# Computational editing of a nanobody against a DUF995 protein

The target is a DUF995 domain-containing protein from Burkholderiales; the sequence shown may represent one domain of it.

Target sequence: MKKLIATGLLAGAAFGALAQTAAPAQNFPDGAVAPTAADIRGRLAGKIFTVKLADGGNWRWEYRDDGYFFFNSGGFKDSGKWRTEDGRLCHNGRKVGDSCNSVMEHSNTLHMKRDSGEIVKFEPQ

Starting nanobody (VHH): QVQLVETGGGLVQPGGSLRLSCTASGFDFSYFEMTWYRQAPGKQRELVAVITRNGDTANYTDSVRGRFTISRDNTKNMVYLQMNSLKPEDTAVYYCNVLDLKSWGQGTQVTVSS

Predicted starting complex, target first:
């Protein structure tokens, strides 16, 4: 969600503070369900995904059947092992340590909550 | 290899101020949102603040909003946390990090003594 523009007048130039906004905390979509570890693995294994971020960034995630992942954000690349738990997707990167995120399914799409609270979606390539 | 080094912690009285600094390396700093976390004794690590890639906008956990200010200098690969009106409950080890990428350094201890 972007935010915006103050309705103020006059010192309208003060609207110069309408820079890109850090995404606010979000809830998963109504009707979302927590997938099992097997459901998450079945959605991701052997596939490549794009994740679009509220600040305009893009992540590319590749998940291999052999348990390795590859990550690219344009300014950073990492790879390592991935695993799933009920309602969670976990990565142990070569450059970045182990971390897990809550995930839920909605409309046949895996949604993940970032540490900031932003909800993002894994879009198949 | 991602490396993050925090400095500027110390002992301060309630109502005091501290400014924390973080030097980042091993990635293209300007491509990432940056964060401060803290961990008090016996508690889980919690997100304190996040700042956008270009430094234009920040968000804060409710307990520090209005007292803490996160900022960054992309020319120096540095992130800062200005901490004003400090309270004993702000006592913790403070860590900077890349949002969602958790490569923890040693952190810097902040102690607010009553």
């Amino acid at each position: 969600m972007k935010k915006l523009i103050a309705t103020g007048l006059l010192a309208g130039a003060a609207f110069g503070a309408l820079a890109q906004t850090a995404a606010p905390a979000q809830n998963f979509p109504d009707g979302a369900v927590a997938p099992t570890a097997a459901d998450i693995r079945g959605r991701l294994a052997g596939k490549i995904f794009t994740v679009k971020l509220a600040d305009g960034g893009n992540w590319r995630w590749e998940y291999r059947d052999d348990g390795y992942f590859f990550f690219n954000s344009g300014g950073f690349k990492d790879s390592g092992k991935w695993r799933t738990e009920d309602g969670r997707l976990c990565h142990n990167g070569r450059k970045v340590g182990d971390s897990c995120n809550s995930v839920m399914e909605h409309s046949n799409t895996l949604h993940m909550k970032r540490d900031s609270g932003e909800i993002v979606k894994f879009e198949p390539q | 290899q991602v490396q993050l080094v925090e400095t500027g912690g110390g002992l301060v009285q309630p109502g005091g101020s501290l400014r924390l600094s973080c030097t980042a390396s091993g990635f293209d700093f300007s491509y990432f949102e940056m964060t401060w976390y803290r961990q008090a004794p016996g508690k889980q690590r919690e997100l304190v603040a996040v700042i956008t890639r270009n430094g234009d906008t920040a968000n804060y956990t409710d307990s520090v909003r209005g007292r803490f200010t996160i900022s960054r200098d992309n020319t120096k690969n540095m992130v800062y946390l200005q901490m004003n009106s400090l309270k004993p409950e702000d006592t913790a080890v403070y860590y900077c990090n890349v949002l969602d990428l958790k490569s923890w350094g040693q952190g810097t201890q902040v102690t607010v003594s009553s």

The site spans several strands and loops of the target and mixes aromatic, polar and charged side chains. All structures and binding outcomes here are computed, and none comes from an assay. Numbering runs sequentially along each chain rather than following an antibody scheme. Edited residues always belong to the binder, and each variant is compared with the parent sequence, the best design up to that point.

## 1. D100Y

D100 lies in CDR3, with no assignable contacts because the starting design cannot be placed reliably. The prediction for D100Y is that binding is down. The variant is equally hard to place, so no contact explains the result, and D100 stays.

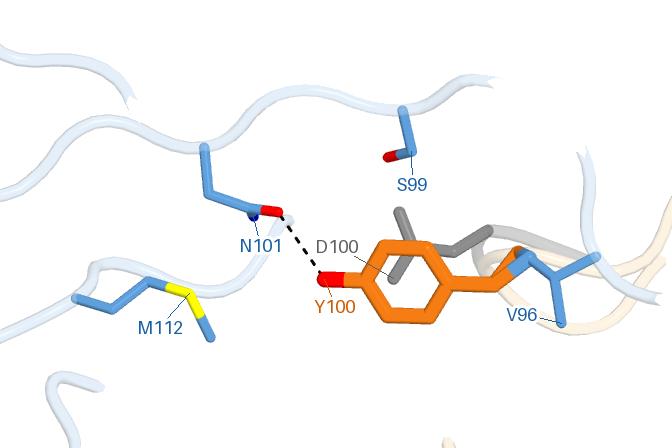
D100Y near target V96, S99, N101 and M112, with the old binder overlaid on the new pose, the old side chain gray, the new one orange and the target's residues blue. Only one of the repeated predictions is pictured each time, with dashes for its possible hydrogen bonds; the text goes by what most predictions agree on, which may be fewer bonds.

## 2. N59L+L101F

Neither N59 in CDR2 nor L101 in CDR3 has known partners yet. With these edits, the binder is predicted to bind more tightly, and both are carried forward. A defined pose emerges, with L59 against the target's A22 and S116, and F101 against its F76 and V96. Burial of nonpolar surface may anchor the complex, although the edits cannot be credited separately.

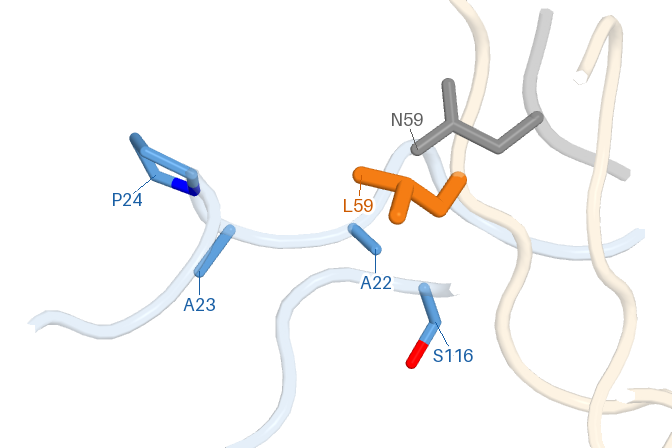
N59L beside target A22, A23, P24 and S116.

## 3. G26W+T57R

G26 in CDR1 grazes the target's F76, and T57 in CDR2 rests on its A22. The binder bearing G26W+T57R is predicted to engage the target far more tightly than the parent sequence does, and replaces it.

W26 finds no stable partner and R57 only brushes target T21, but the binder moves. Its V2 gains a backbone hydrogen bond with target K95, its Y31 replaces V2 against target F76, and its D28 leaves target G75. The benefit may come from this reseating.

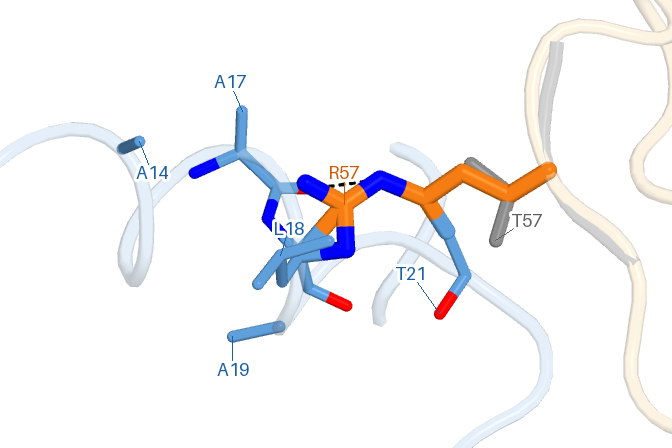
T57R near target A17, L18, A19 and T21, with the old binder overlaid on the new pose.

## 4. K102P

K102 in CDR3 packs on target D98, shares a backbone hydrogen bond with it, and forms a salt bridge with target D115. In the model, K102P appears to boost binding, and it joins the parent sequence.

P102 only skims the target, and binder Y37 loses its hydrogen bond to D115. However, binder F32, D100 and F101 gain packing on target F71, W59 and W61, respectively. Proline restricts the backbone and may hold CDR3 in a shape that suits these aromatic residues.

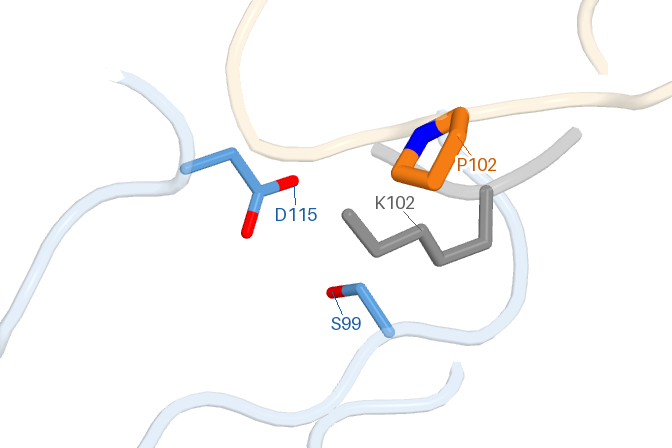
K102P beside target S99 and D115, with the old binder overlaid on the new pose.

## 5. Y31M

Y31 in CDR1 makes a backbone hydrogen bond to target S73 and lies against G74, G75 and F76. The predicted verdict on Y31M is that binding is sharply down. M31 retains only a glancing contact with S73, and binder Q1, F27 and T52 lose packing, despite new contacts from D28 and R53. A flat ring probably covers this glycine-rich loop better than a flexible chain.

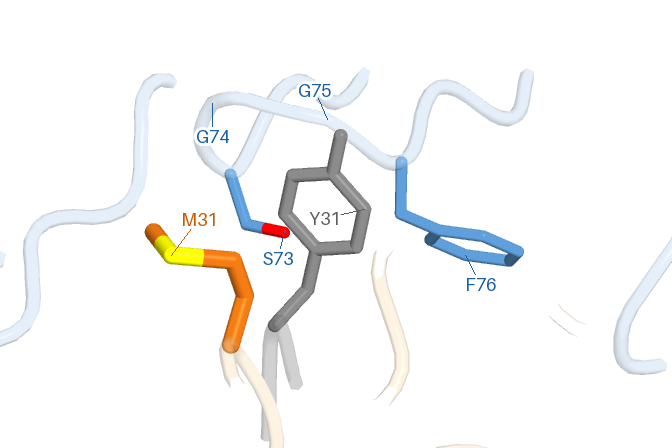
Y31M beside target S73, G74, G75 and F76.

## 6. Y31K+R57M

Y31 covers the target's S73–F76 stretch, while R57 now packs on target T21. With both replaced, the binder is expected to bind far more loosely. No reliable pose remains. Losing the ring again is a plausible cause, but R57M may contribute.

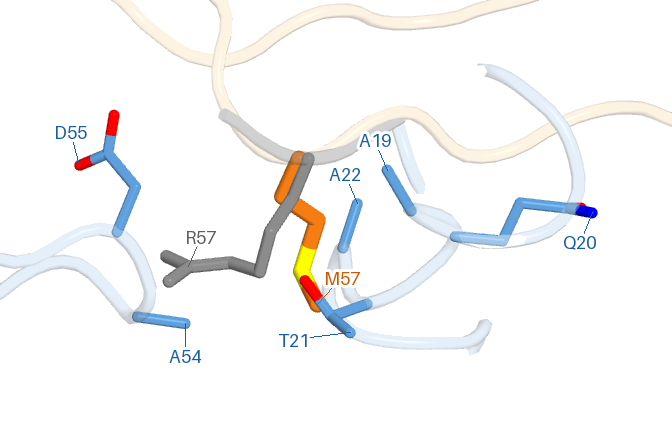
R57M near target Q20, T21, A22 and D55, overlaid on the parent's pose.

## 7. D56E+F101G

D56 in CDR2 has no lasting contact, whereas F101 sits against target W61, F71 and V96. This variant is predicted to engage the target much less tightly than the parent sequence. Neither new residue holds a contact, and the binder shifts, bringing P102 onto target V96 and G97 but breaking Y31's hydrogen bond. Vacating the hydrophobic patch is the likelier cause.

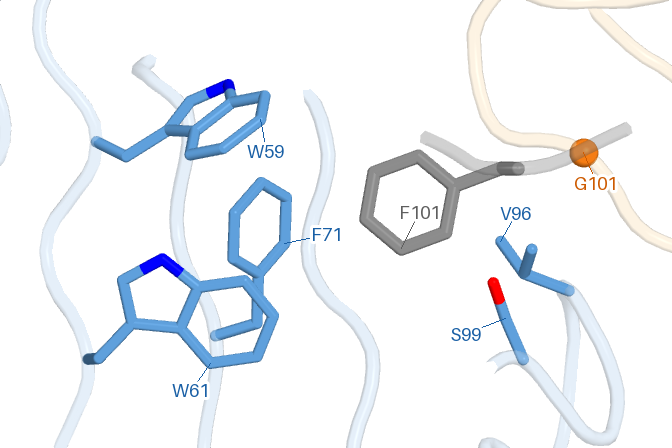
F101G beside target W59, W61, F71 and V96.

## 8. R53T+F101M

R53 in CDR2 grips target D55 through packing, a salt bridge and a backbone hydrogen bond; F101 occupies the hydrophobic patch. Computationally, R53T+F101M appears to compromise binding severely. The binder can no longer be placed with confidence. Threonine cannot form the salt bridge and methionine lacks a ring, so either could be responsible.

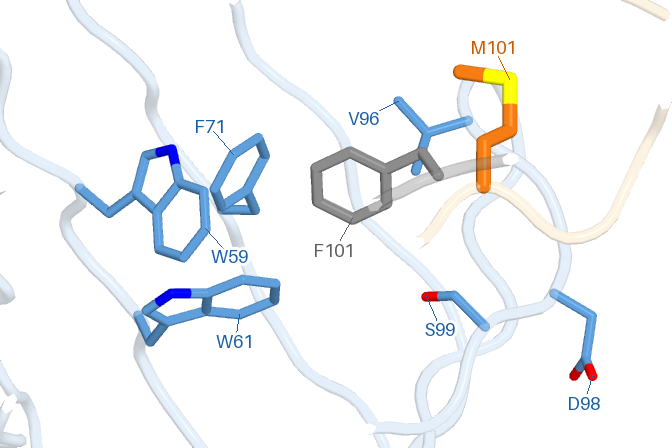
F101M near target W59, W61, F71 and V96, overlaid on the parent's pose.

## 9. R57N+F101L

R57 rests on target T21, and F101 on target W61, F71 and V96. For R57N+F101L, predicted binding is far down. N57 scarcely reaches T21, L101 keeps only V96, and binder Q1, F27 and Y31 lose contacts. Both replacements are smaller and may fall short of their partners.

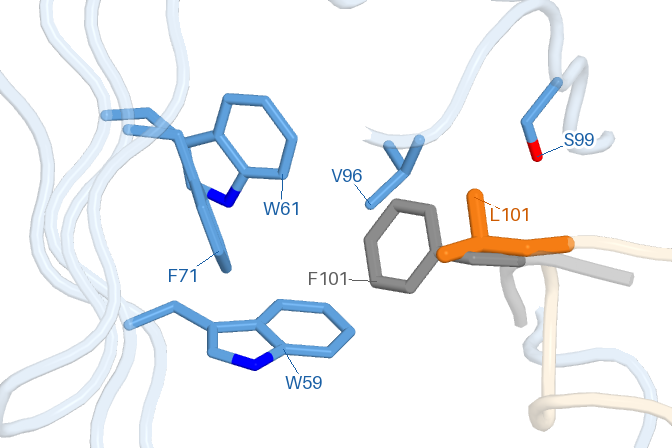
F101L beside target W59, W61, F71 and V96.

## 10. R53K+L99E

R53 pairs with target D55, and L99 in CDR3 packs on target R114, D115 and S116. Once edited, the binder is modelled as binding far more loosely. Its pose becomes uncertain. Lysine keeps the charge but lacks arginine's hydrogen-bonding geometry, while glutamate could be repelled by D115; these effects are not separated.

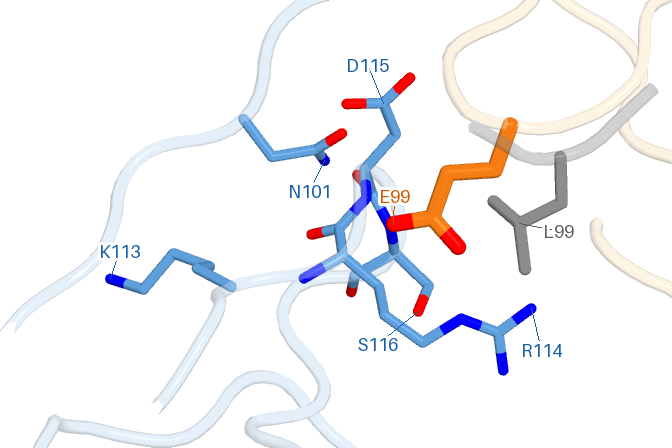
L99E near target R114, D115 and S116, overlaid on the parent's pose.

## 11. T52S+F101M

T52 in CDR2 packs on target D55, and F101 lies in the hydrophobic patch. The binder bearing T52S+F101M is expected to engage much less tightly than the parent sequence. M101 keeps phenylalanine's partners, but S52 hardly meets D55, the pose moves, and binder Q1, F32 and D100 lose packing. The missing methyl group or the missing ring could explain this.

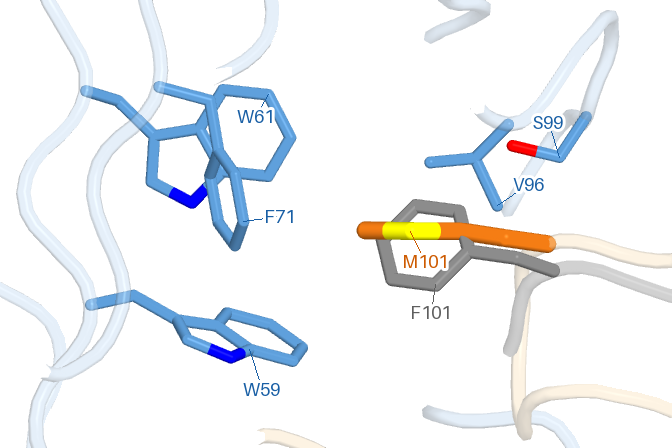
F101M beside target W59, W61, F71 and V96.

## 12. E33H+R53Y

E33 in CDR1 forms a salt bridge with target R114 and packs on D55, close to the like charges of D55 and E118. R53 also holds D55. In the model, E33H+R53Y appears to compromise binding greatly. No dependable pose is found. Losing the salt bridges probably outweighs any relief of repulsion.

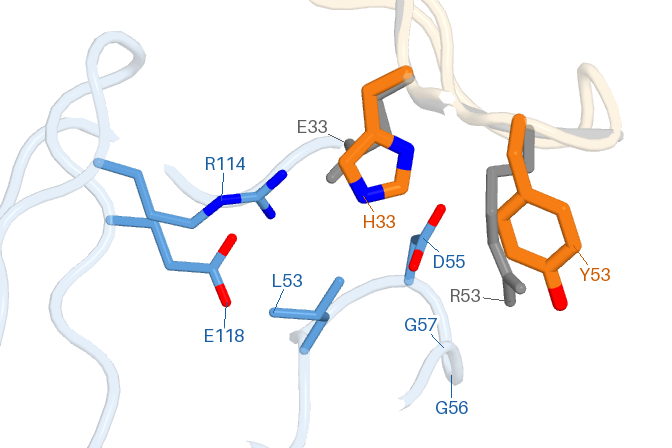
E33H+R53Y near target D55, G56, R114 and E118, overlaid on the parent's pose.

## 13. D100Y+P102I

D100 now packs on target W59 and R114, forms a salt bridge with R114, and hydrogen-bonds to the backbone of D115 despite their like charges. P102 skims target D98, S99 and D115. The computed call for this pair is that binding is steeply down. The pose is unresolved, perhaps because both a charge pair and proline's restraint are gone.

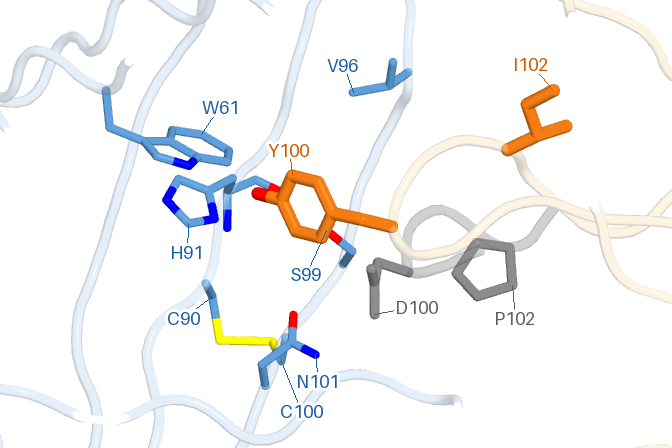
D100Y+P102I near target W61, V96, S99 and N101, overlaid on the parent's pose.

## 14. F101L

F101, which contacts target W61, F71 and V96, is here edited alone. With F101L, the binder is predicted to bind far more loosely. Leucine reaches only V96, and the binder shifts, losing contacts at Q1, V2 and F27. This edit could by itself account for variant 9, and it suggests that hydrophobicity is insufficient without the reach to meet W61 and F71.

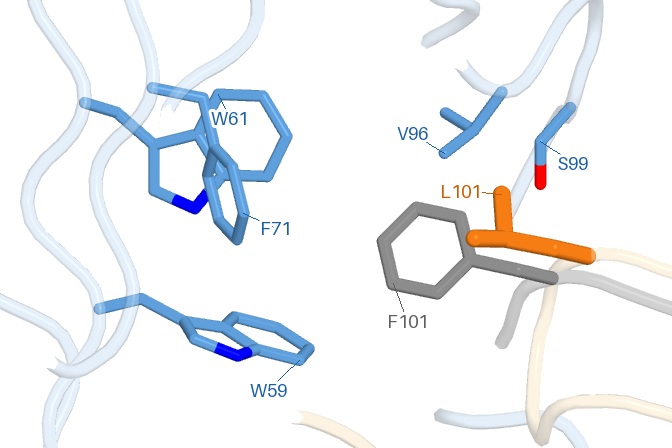
F101L beside target W59, W61, F71 and V96.

## 15. R57H+D100K

R57 lies on target T21, and D100 pairs with target R114. The binder bearing R57H+D100K is predicted to engage far less tightly than the parent sequence. It has no trustworthy pose. A positive charge facing R114 is a likely liability, although R57H is not tested alone.

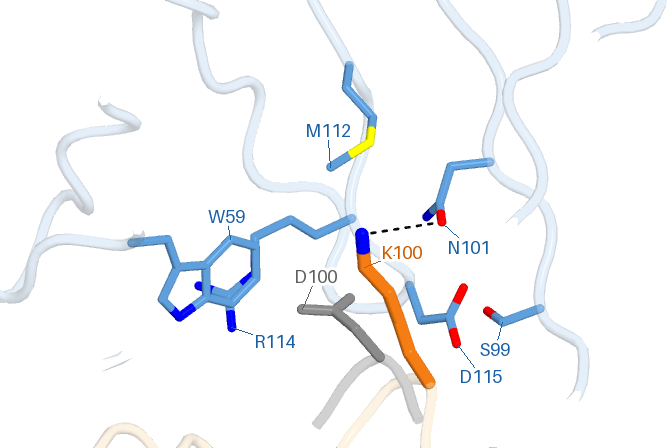
D100K near target W59, R114 and D115.

## 16. L99N+D100F

L99 and D100 together cover the target's R114–S116 segment. By prediction, L99N+D100F appears to compromise binding heavily. The model cannot settle on a placement. Asparagine offers less nonpolar surface, and phenylalanine cannot reproduce the carboxylate's bonds, so both may matter.

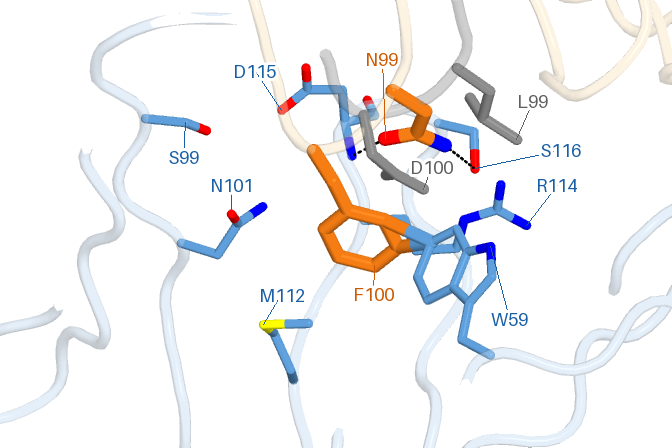
L99N+D100F near target W59, R114, D115 and S116.

## 17. E33Y+L99G

E33 forms a salt bridge with target R114, against which L99 also packs. The prediction for E33Y+L99G is that binding is markedly down. No convincing pose survives, plausibly because R114 loses both a charged partner and a packing partner.

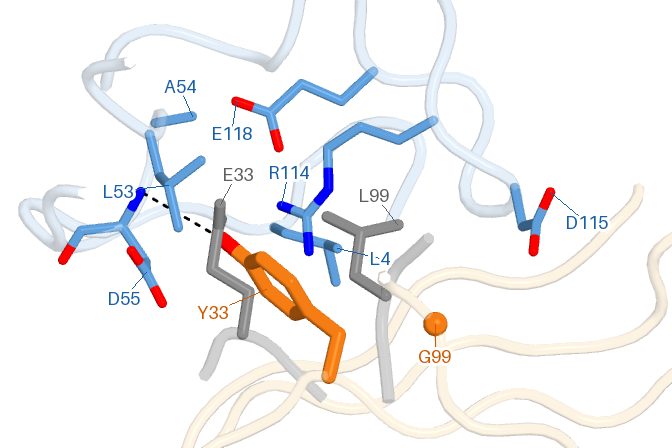
E33Y+L99G near target D55, R114, D115 and E118.

## What the predictions favor

The best design is variant 4, which carries G26W+T57R+N59L+L101F+K102P. It has a confidently modelled interface and is predicted to bind far better than the start.

Final sequence: QVQLVETGGGLVQPGGSLRLSCTASWFDFSYFEMTWYRQAPGKQRELVAVITRNGDRALYTDSVRGRFTISRDNTKNMVYLQMNSLKPEDTAVYYCNVLDFPSWGQGTQVTVSS

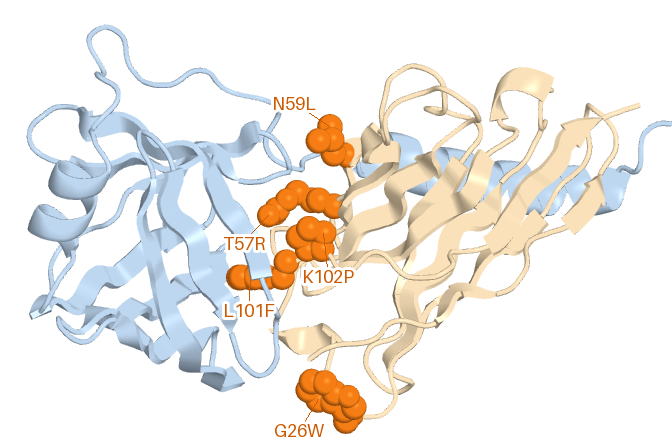
The final complex, with the target pale blue, the binder pale orange and the side chains that differ from the start as orange spheres.

The predictions favor aromatic side chains at binder positions 101 and 31: phenylalanine against target W61, F71 and V96, and tyrosine across target S73–F76. Binder F27 and F32 extend this packing. Proline is favored over lysine at 102, probably for loop shape. At the edges, binder W26 meets target K95 and R57 meets T21, while L59 has no contact in the final model.

Beside the aromatic patch, the predictions favor complementary charges: binder E33 and D100 for target R114, and binder R53 for target D55, supported by packing from L99 and T52. This evidence is less direct, because these positions were edited only in pairs once a pose existed.

The changes to avoid, on these predictions, are replacing the rings at binder positions 31 and 101, disturbing the salt bridges to target R114 and D55, and putting a polar residue or glycine at binder position 99.